Binder design against acyl-homoserine-lactone synthase

A tryptophan in one of the target's loops, with an aspartate beside it, marks this site on acyl-homoserine-lactone synthase, a quorum-sensing enzyme from Pseudomonadota. A 63-residue minibinder lays its helix across the site and pairs its first strand with a target strand. All structures here are predicted, and every outcome is computed from them rather than measured.

Target sequence: MNIELCTINDLIKNDFFFKCRCEVFSKRLNWDVIVNNGKEYDQYDNENATYIIIFSNYNIIASVRLIETKHPHLLTGSFNNYFSSKSDSTIEATRFFVRKNLTSSKEPICQILFSSMIEYCITKGHSSIMAIVGSGMNKLLNKYGWTHEIIEECIIDDKTAYLVSLPISLDTCKKIKVNASIDPCKYFIPSVK

Starting binder: MTKYVIIKRERGDIDIELEELPDGRVLVRVYDDEGNLLAEDISPPMSLEQVAFDLIMFFAKNQ

Predicted structure:
Amino acid sequence: MNIELCTINDLIKNDFFFKCRCEVFSKRLNWDVIVNNGKEYDQYDNENATYIIIFSNYNIIASVRLIETKHPHLLTGSFNNYFSSKSDSTIEATRFFVRKNLTSSKEPICQILFSSMIEYCITKGHSSIMAIVGSGMNKLLNKYGWTHEIIEECIIDDKTAYLVSLPISLDTCKKIKVNASIDPCKYFIPSVK
Amino acid sequence: MTKYVIIKRERGDIDIELEELPDGRVLVRVYDDEGNLLAEDISPPMSLEQVAFDLIMFFAKNQ
Repeated sequence: MNIELCTINDLIKNDFFFKCRCEVFSKRLNWDVIVNNGKEYDQYDNENATYIIIFSNYNIIASVRLIETKHPHLLTGSFNNYFSSKSDSTIEATRFFVRKNLTSSKEPICQILFSSMIEYCITKGHSSIMAIVGSGMNKLLNKYGWTHEIIEECIIDDKTAYLVSLPISLDTCKKIKVNASIDPCKYFIPSVK
Repeated sequence: MTKYVIIKRERGDIDIELEELPDGRVLVRVYDDEGNLLAEDISPPMSLEQVAFDLIMFFAKNQ
């Protein structure tokens, strides 16, 4: 297994990643997303996104998109004028997926991705990650040792979702790795440029 | 197509209605728990799922 840090420029060199996104979010999860020629991407797939991607034998088996919260958001008109936002040292995690069926590996892929997210954010100086998760992912986060704060409870088309603040610390990263028996010498996030 | 989001708050729920327009833009209507229209805006072309996520983040930051 190999962990890569990618930018949009790395990913647009071929159709592989965004076709994978379509298979996961449109076909498997039935999210209401925009698909163009079998590819799923949106306006946040740009230079302000960083992608952590886990590969196994040229297959993408897990990924997450990380977006800095200081960048312009969807509603720059009336909502920006109506509700001002504060800048902080948080980052948004979106498009999180694991594709266990594409690998025979018994490695704790989800926990490896969690620890990689924390390691990346430590190097960038972020104090927390904001994410919107369903009940299942909320339980997995706690089960795997990523204890967190629920900021908002929401209902999206009759399904419960949570806006969560995931703490970034070496202690949390160590707890996740110990819980998953991850060899700290085996899985390193690539050096941040 | 239409998507509904409820943000649960102590001061009263926020109800959000998202309607996809024929050109792919999203009409956003935000209501208080008494049914009063608080805001109305139009997004650029994007998925209903992503508009929902962005609005939840927006309201969380502006509590």

Each round edits the incumbent, the best design so far.

Round 1. Phe58→Tyr edits a binder helix residue that packs against the target's Phe79 and Phe83. The modelled interaction is about unchanged, and the edit is dropped. Tyrosine keeps Phe83 and exchanges Phe79 for Tyr82, apparently an even trade within this aromatic patch.

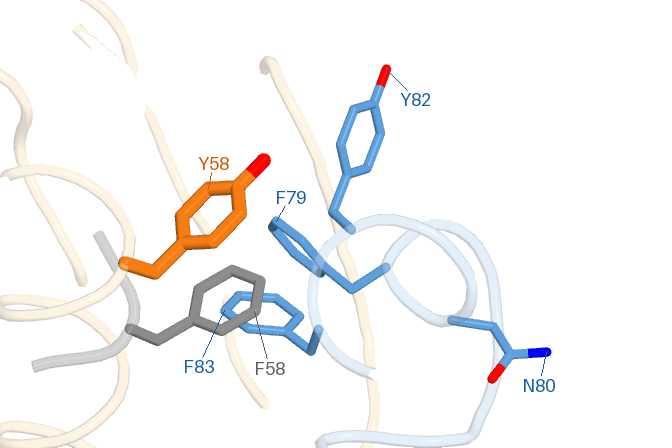
Phe58→Tyr near target Phe79, Tyr82 and Phe83, with the old side chain gray, the new one orange and target residues blue. The close-ups each come from a single predicted structure, whose polar contacts are dashed; the discussion ignores those that don't recur across predictions.

Round 2. Pro44→Tyr replaces a loop residue resting on target Leu74, and Leu48→Val a helix residue grazing target Asp32. The modelled interaction weakens, so neither is kept. Tyrosine still meets Leu74, valine has no stable contact, and binder Glu20 comes near Asp32. Those like charges may repel, but this round cannot separate the edits.

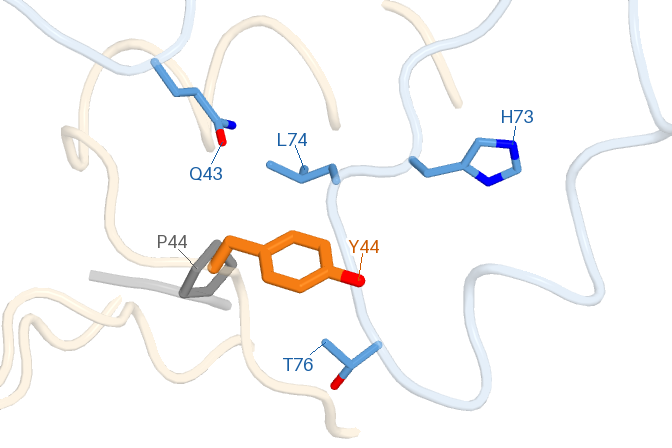
Pro44→Tyr beside target Gln43, His73, Leu74 and Thr76.

Round 3. Leu48→Val now comes alone, at the position that brushes target Asp32. The modelled interaction gets weaker, and leucine stays. Valine again makes no lasting contact, and binder Gln63 loses its hydrogen bond to target Glu152. Valine suits helices less well than leucine and may unsettle this one, which could also explain round 2.

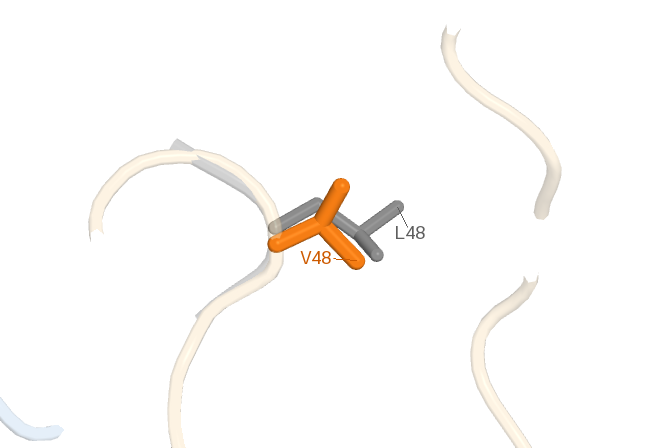
Leu48→Val, with the old binder overlaid on the new pose and no target residue near enough to draw.

Round 4. Lys8→Phe alters the loop after the binder's first strand, where lysine packs on target Glu153 and pairs with its backbone. The result is a weaker modelled interaction, and the edit is discarded. Phenylalanine lies on Glu152 and Cys154 instead. Target Asp157 switches backbone partner from binder Tyr4 to Val5 and loses its salt bridge with Lys3, suggesting that the strand slips out of register.

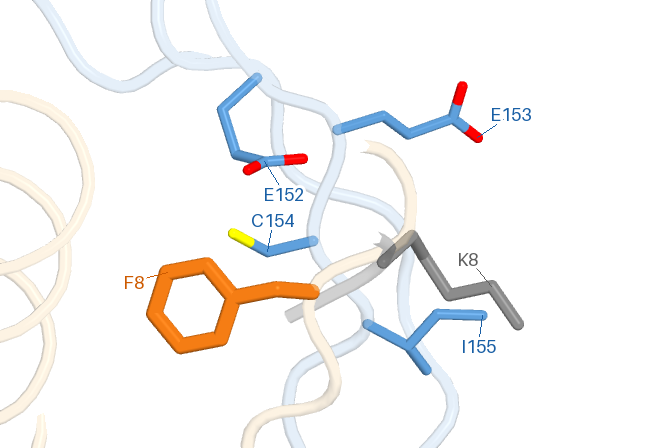
Lys8→Phe beside target Glu152, Glu153, Cys154 and Ile155.

Round 5. Val5→Tyr changes a first-strand residue that packs against target Ile156. The modelled interaction becomes far weaker, and the incumbent stands. The binder cannot be placed reliably, so contacts offer no explanation. Perhaps the ring is too bulky to fit beside the paired strands.

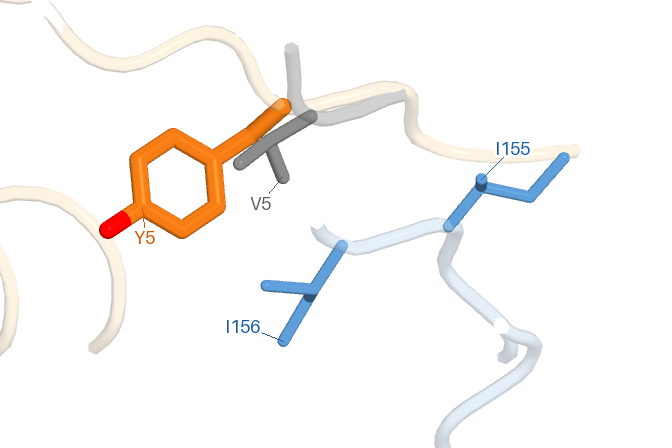
Val5→Tyr near target Ile155 and Ile156.

Round 6. Ser47→Ala edits a loop residue skimming target Asp32, Val33 and Ile34, while Leu55→Phe edits a helix residue on target Leu75. The modelled interaction holds roughly steady, and neither goes forward. Alanine remains peripheral, and phenylalanine spreads over Leu74, Leu75 and Phe79. The patch seems to have room for a ring, though the pair gains nothing overall.

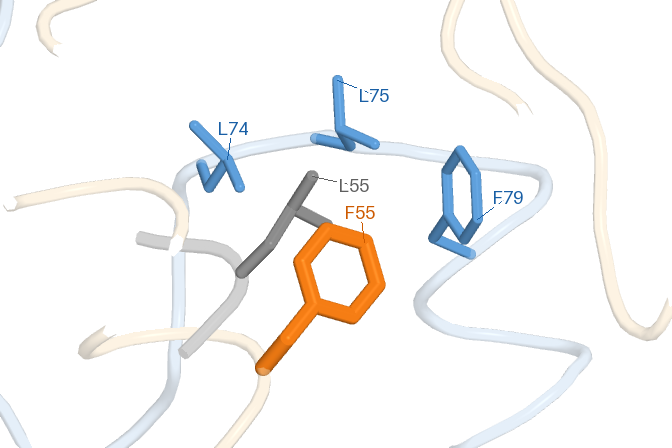
Leu55→Phe beside target Leu74, Leu75 and Phe79.

Round 7. Val5→Tyr, at the contact with target Ile156, is paired with Ile56→Val, where the helix meets target Ile132, Cys154 and Leu163. The modelled interaction is much weaker, and both are dropped. The binder's placement is again uncertain. Since Val5→Tyr does this alone, the effect of shortening Ile56 remains unknown.

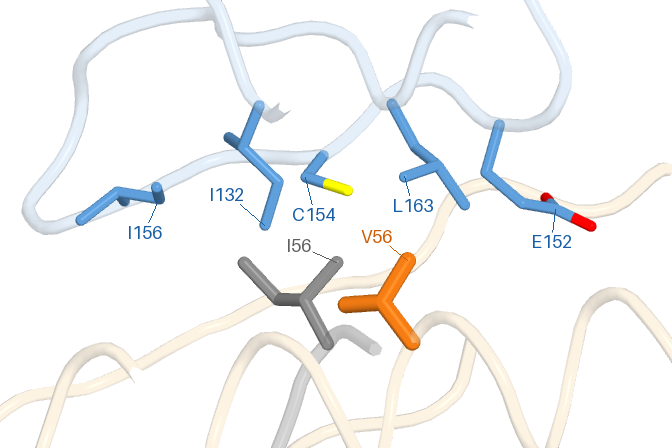
Ile56→Val among target Ile132, Glu152, Cys154, Ile156 and Leu163.

Round 8. Leu38→Gly removes a fourth-strand side chain with no consistent target contact. The modelled interaction hardly moves, and the incumbent remains. Glycine makes no steady contact either. Elsewhere, binder Arg9 gains a salt bridge to target Glu152, and binder Asp41 moves its hydrogen bond from the backbone of Ser78 to that of Thr76. Position 38 probably contributes little to the interface.

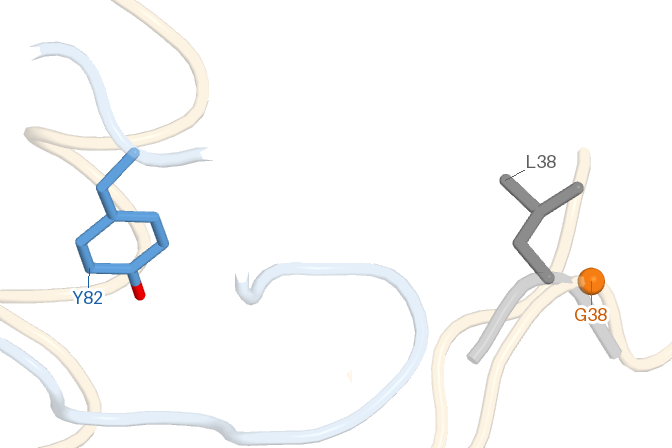
Leu38→Gly near target Tyr82.

Round 9. Pro44→His changes the loop contact with target Leu74, and Phe53→Val the helix contact with target Ile132. Together they weaken the modelled interaction and are set aside. Both contacts persist, and histidine adds a backbone hydrogen bond to Leu74 that proline cannot donate. Less hydrophobic bulk at 53 or lost rigidity at 44 could be responsible.

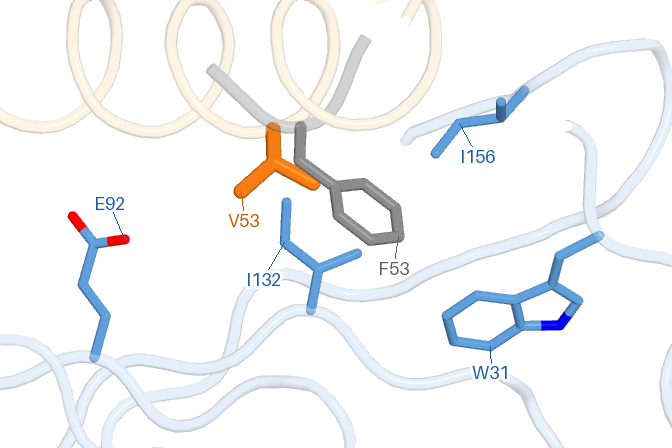
Phe53→Val among target Trp31, Glu92, Ile132 and Ile156.

Round 10. Glu40→Arg and Glu49→Lys reverse two charges, one on the fourth strand just touching target Ser78, the other on the helix against target Trp31. The modelled interaction is essentially level, and neither is retained. Each keeps its contact, and binder Phe53 reaches target Ile156. Neither forms a salt bridge, even with Asp32 near the lysine, which may be why little changes.

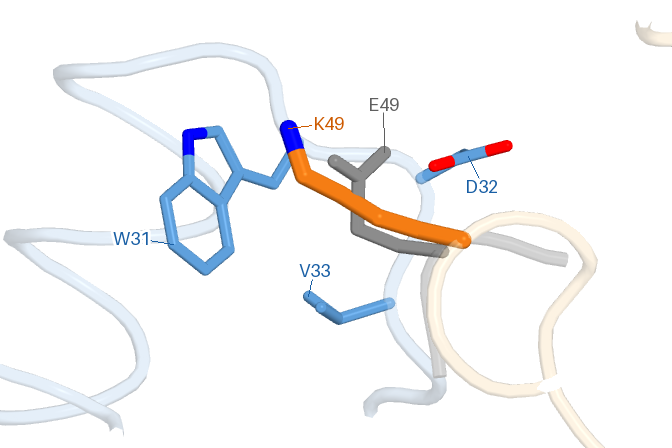
Glu49→Lys beside target Trp31, Asp32 and Val33.

Round 11. Glu49→Gln puts a neutral amide at the helix position resting on target Trp31. The modelled interaction gets far stronger, and this design becomes the incumbent. Glutamine packs on Trp31, Asp32 and Val33 and makes a backbone-to-backbone hydrogen bond with Asp32. Binder Ser47 settles on Ile34 and Phe53 on Ile156, which Val5 leaves. Relief of repulsion from Asp32 probably helps, but the lysine pair brought no gain, so an uncharged side chain may be what lets this loop sit close.

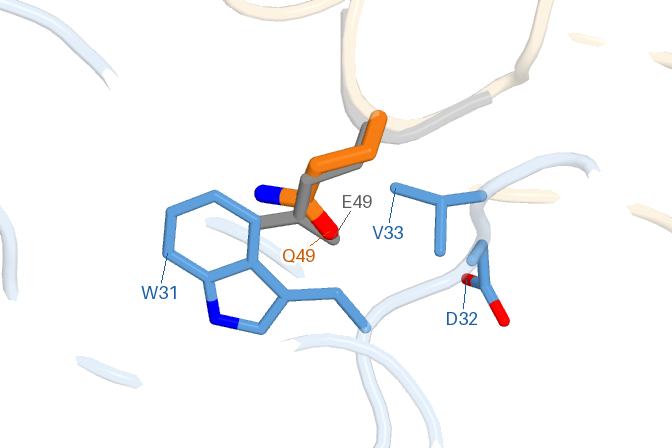
Glu49→Gln beside target Trp31, Asp32 and Val33.

Round 12. Asp54→Gln replaces a helix residue that packs on target Tyr44 and hydrogen-bonds to it. The modelled interaction weakens sharply, so aspartate stays. Glutamine bonds to His71 instead, and binder Gln49 loses its packing and backbone bond with Asp32. The short carboxylate probably anchors the helix at Tyr44 in a way the longer amide cannot.

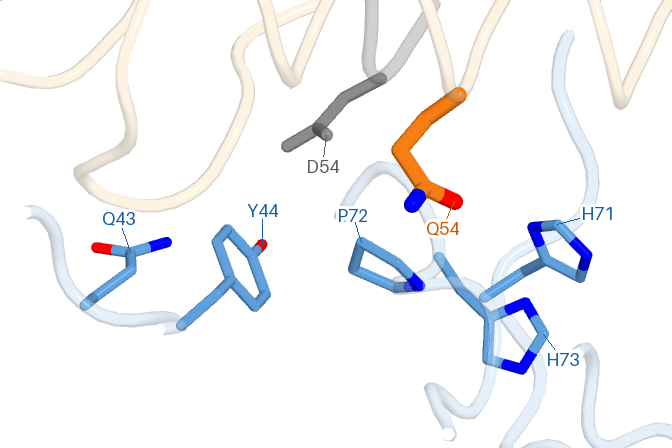
Asp54→Gln near target Tyr44, His71 and His73.

Round 13. Ile6→Thr edits a first-strand residue that both packs on target Ile155 and pairs with its backbone. The modelled interaction stays about the same, and the edit is not adopted. Threonine loses the packing but keeps the hydrogen bond. Both residues are beta-branched and suit strands, so backbone pairing seems the more important job here.

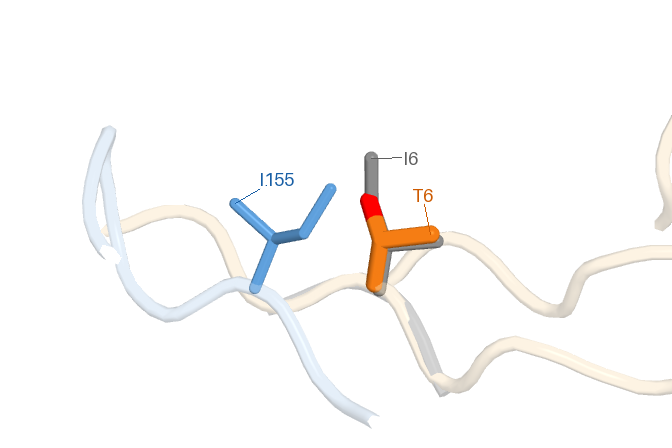
Ile6→Thr beside target Ile155.

Round 14. Lys3→Val replaces a strand residue salt-bridged to target Asp32 and Asp157. Gln50→Glu accompanies it, at a helix residue that packs on target Tyr44 and hydrogen-bonds to Arg95. The modelled interaction gets far weaker, and both are rejected. The binder shifts, with valine on Trp31 and glutamate still on Tyr44 but close to Glu92. Lost salt bridges and new repulsion are both plausible causes.

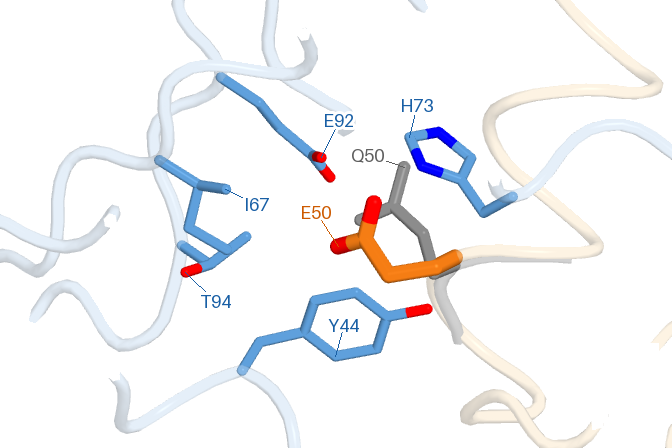
Gln50→Glu near target Tyr44, His73 and Glu92, with the old binder overlaid on the new pose.

Round 15. Met1→Lys edits the terminal residue lying on target Asp32, and Gln50→Asp the helix contact with target Tyr44 and Arg95. The modelled interaction gets stronger, and both enter the incumbent. Lysine forms a salt bridge with Asp32, and aspartate forms one with Arg95 despite sitting near the target's Asp42. Binder Gln49 gains another hydrogen bond to the Asp32 backbone. Aspartate's shorter reach may suit Arg95 better than glutamate's, but neither edit can be credited alone.

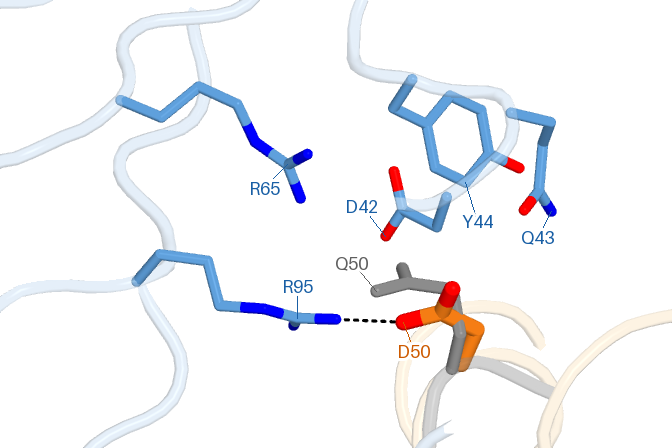
Gln50→Asp near target Asp42, Tyr44, Arg65 and Arg95.

The best design carries Met1→Lys, Glu49→Gln and Gln50→Asp. Its modelled interaction is far stronger than the starting binder's, and its interface is predicted with confidence.

Final binder: KTKYVIIKRERGDIDIELEELPDGRVLVRVYDDEGNLLAEDISPPMSLQDVAFDLIMFFAKNQ

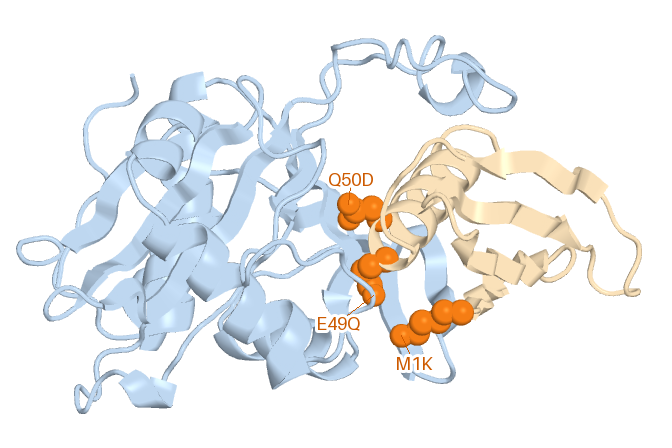
The final complex, with the target pale blue, the binder pale orange and the changed side chains as orange spheres.

The predictions favor neutral glutamine at binder position 49, against the target's Trp31–Val33 loop, and a short aspartate at 54, bonded to target Tyr44. With evidence only from paired edits, they also favor lysines at 1 and 3 facing target Asp32, the latter also reaching Asp157, and aspartate at 50 facing Arg95.

The preferred models keep binder Tyr4, Ile6 and Lys8 paired with the backbone of target Asp157, Ile155 and Glu153. Hydrophobic Phe53, Ile56 and Met57 together cover target Ile132, Met130 and Leu163, though none was edited alone. Positions 6, 38 and 58 tolerate the edits tried. The predictions argue against bulky rings at 5 or 8, valine at 48, glutamine at 54, and the combination of valine at 3 with glutamate at 50.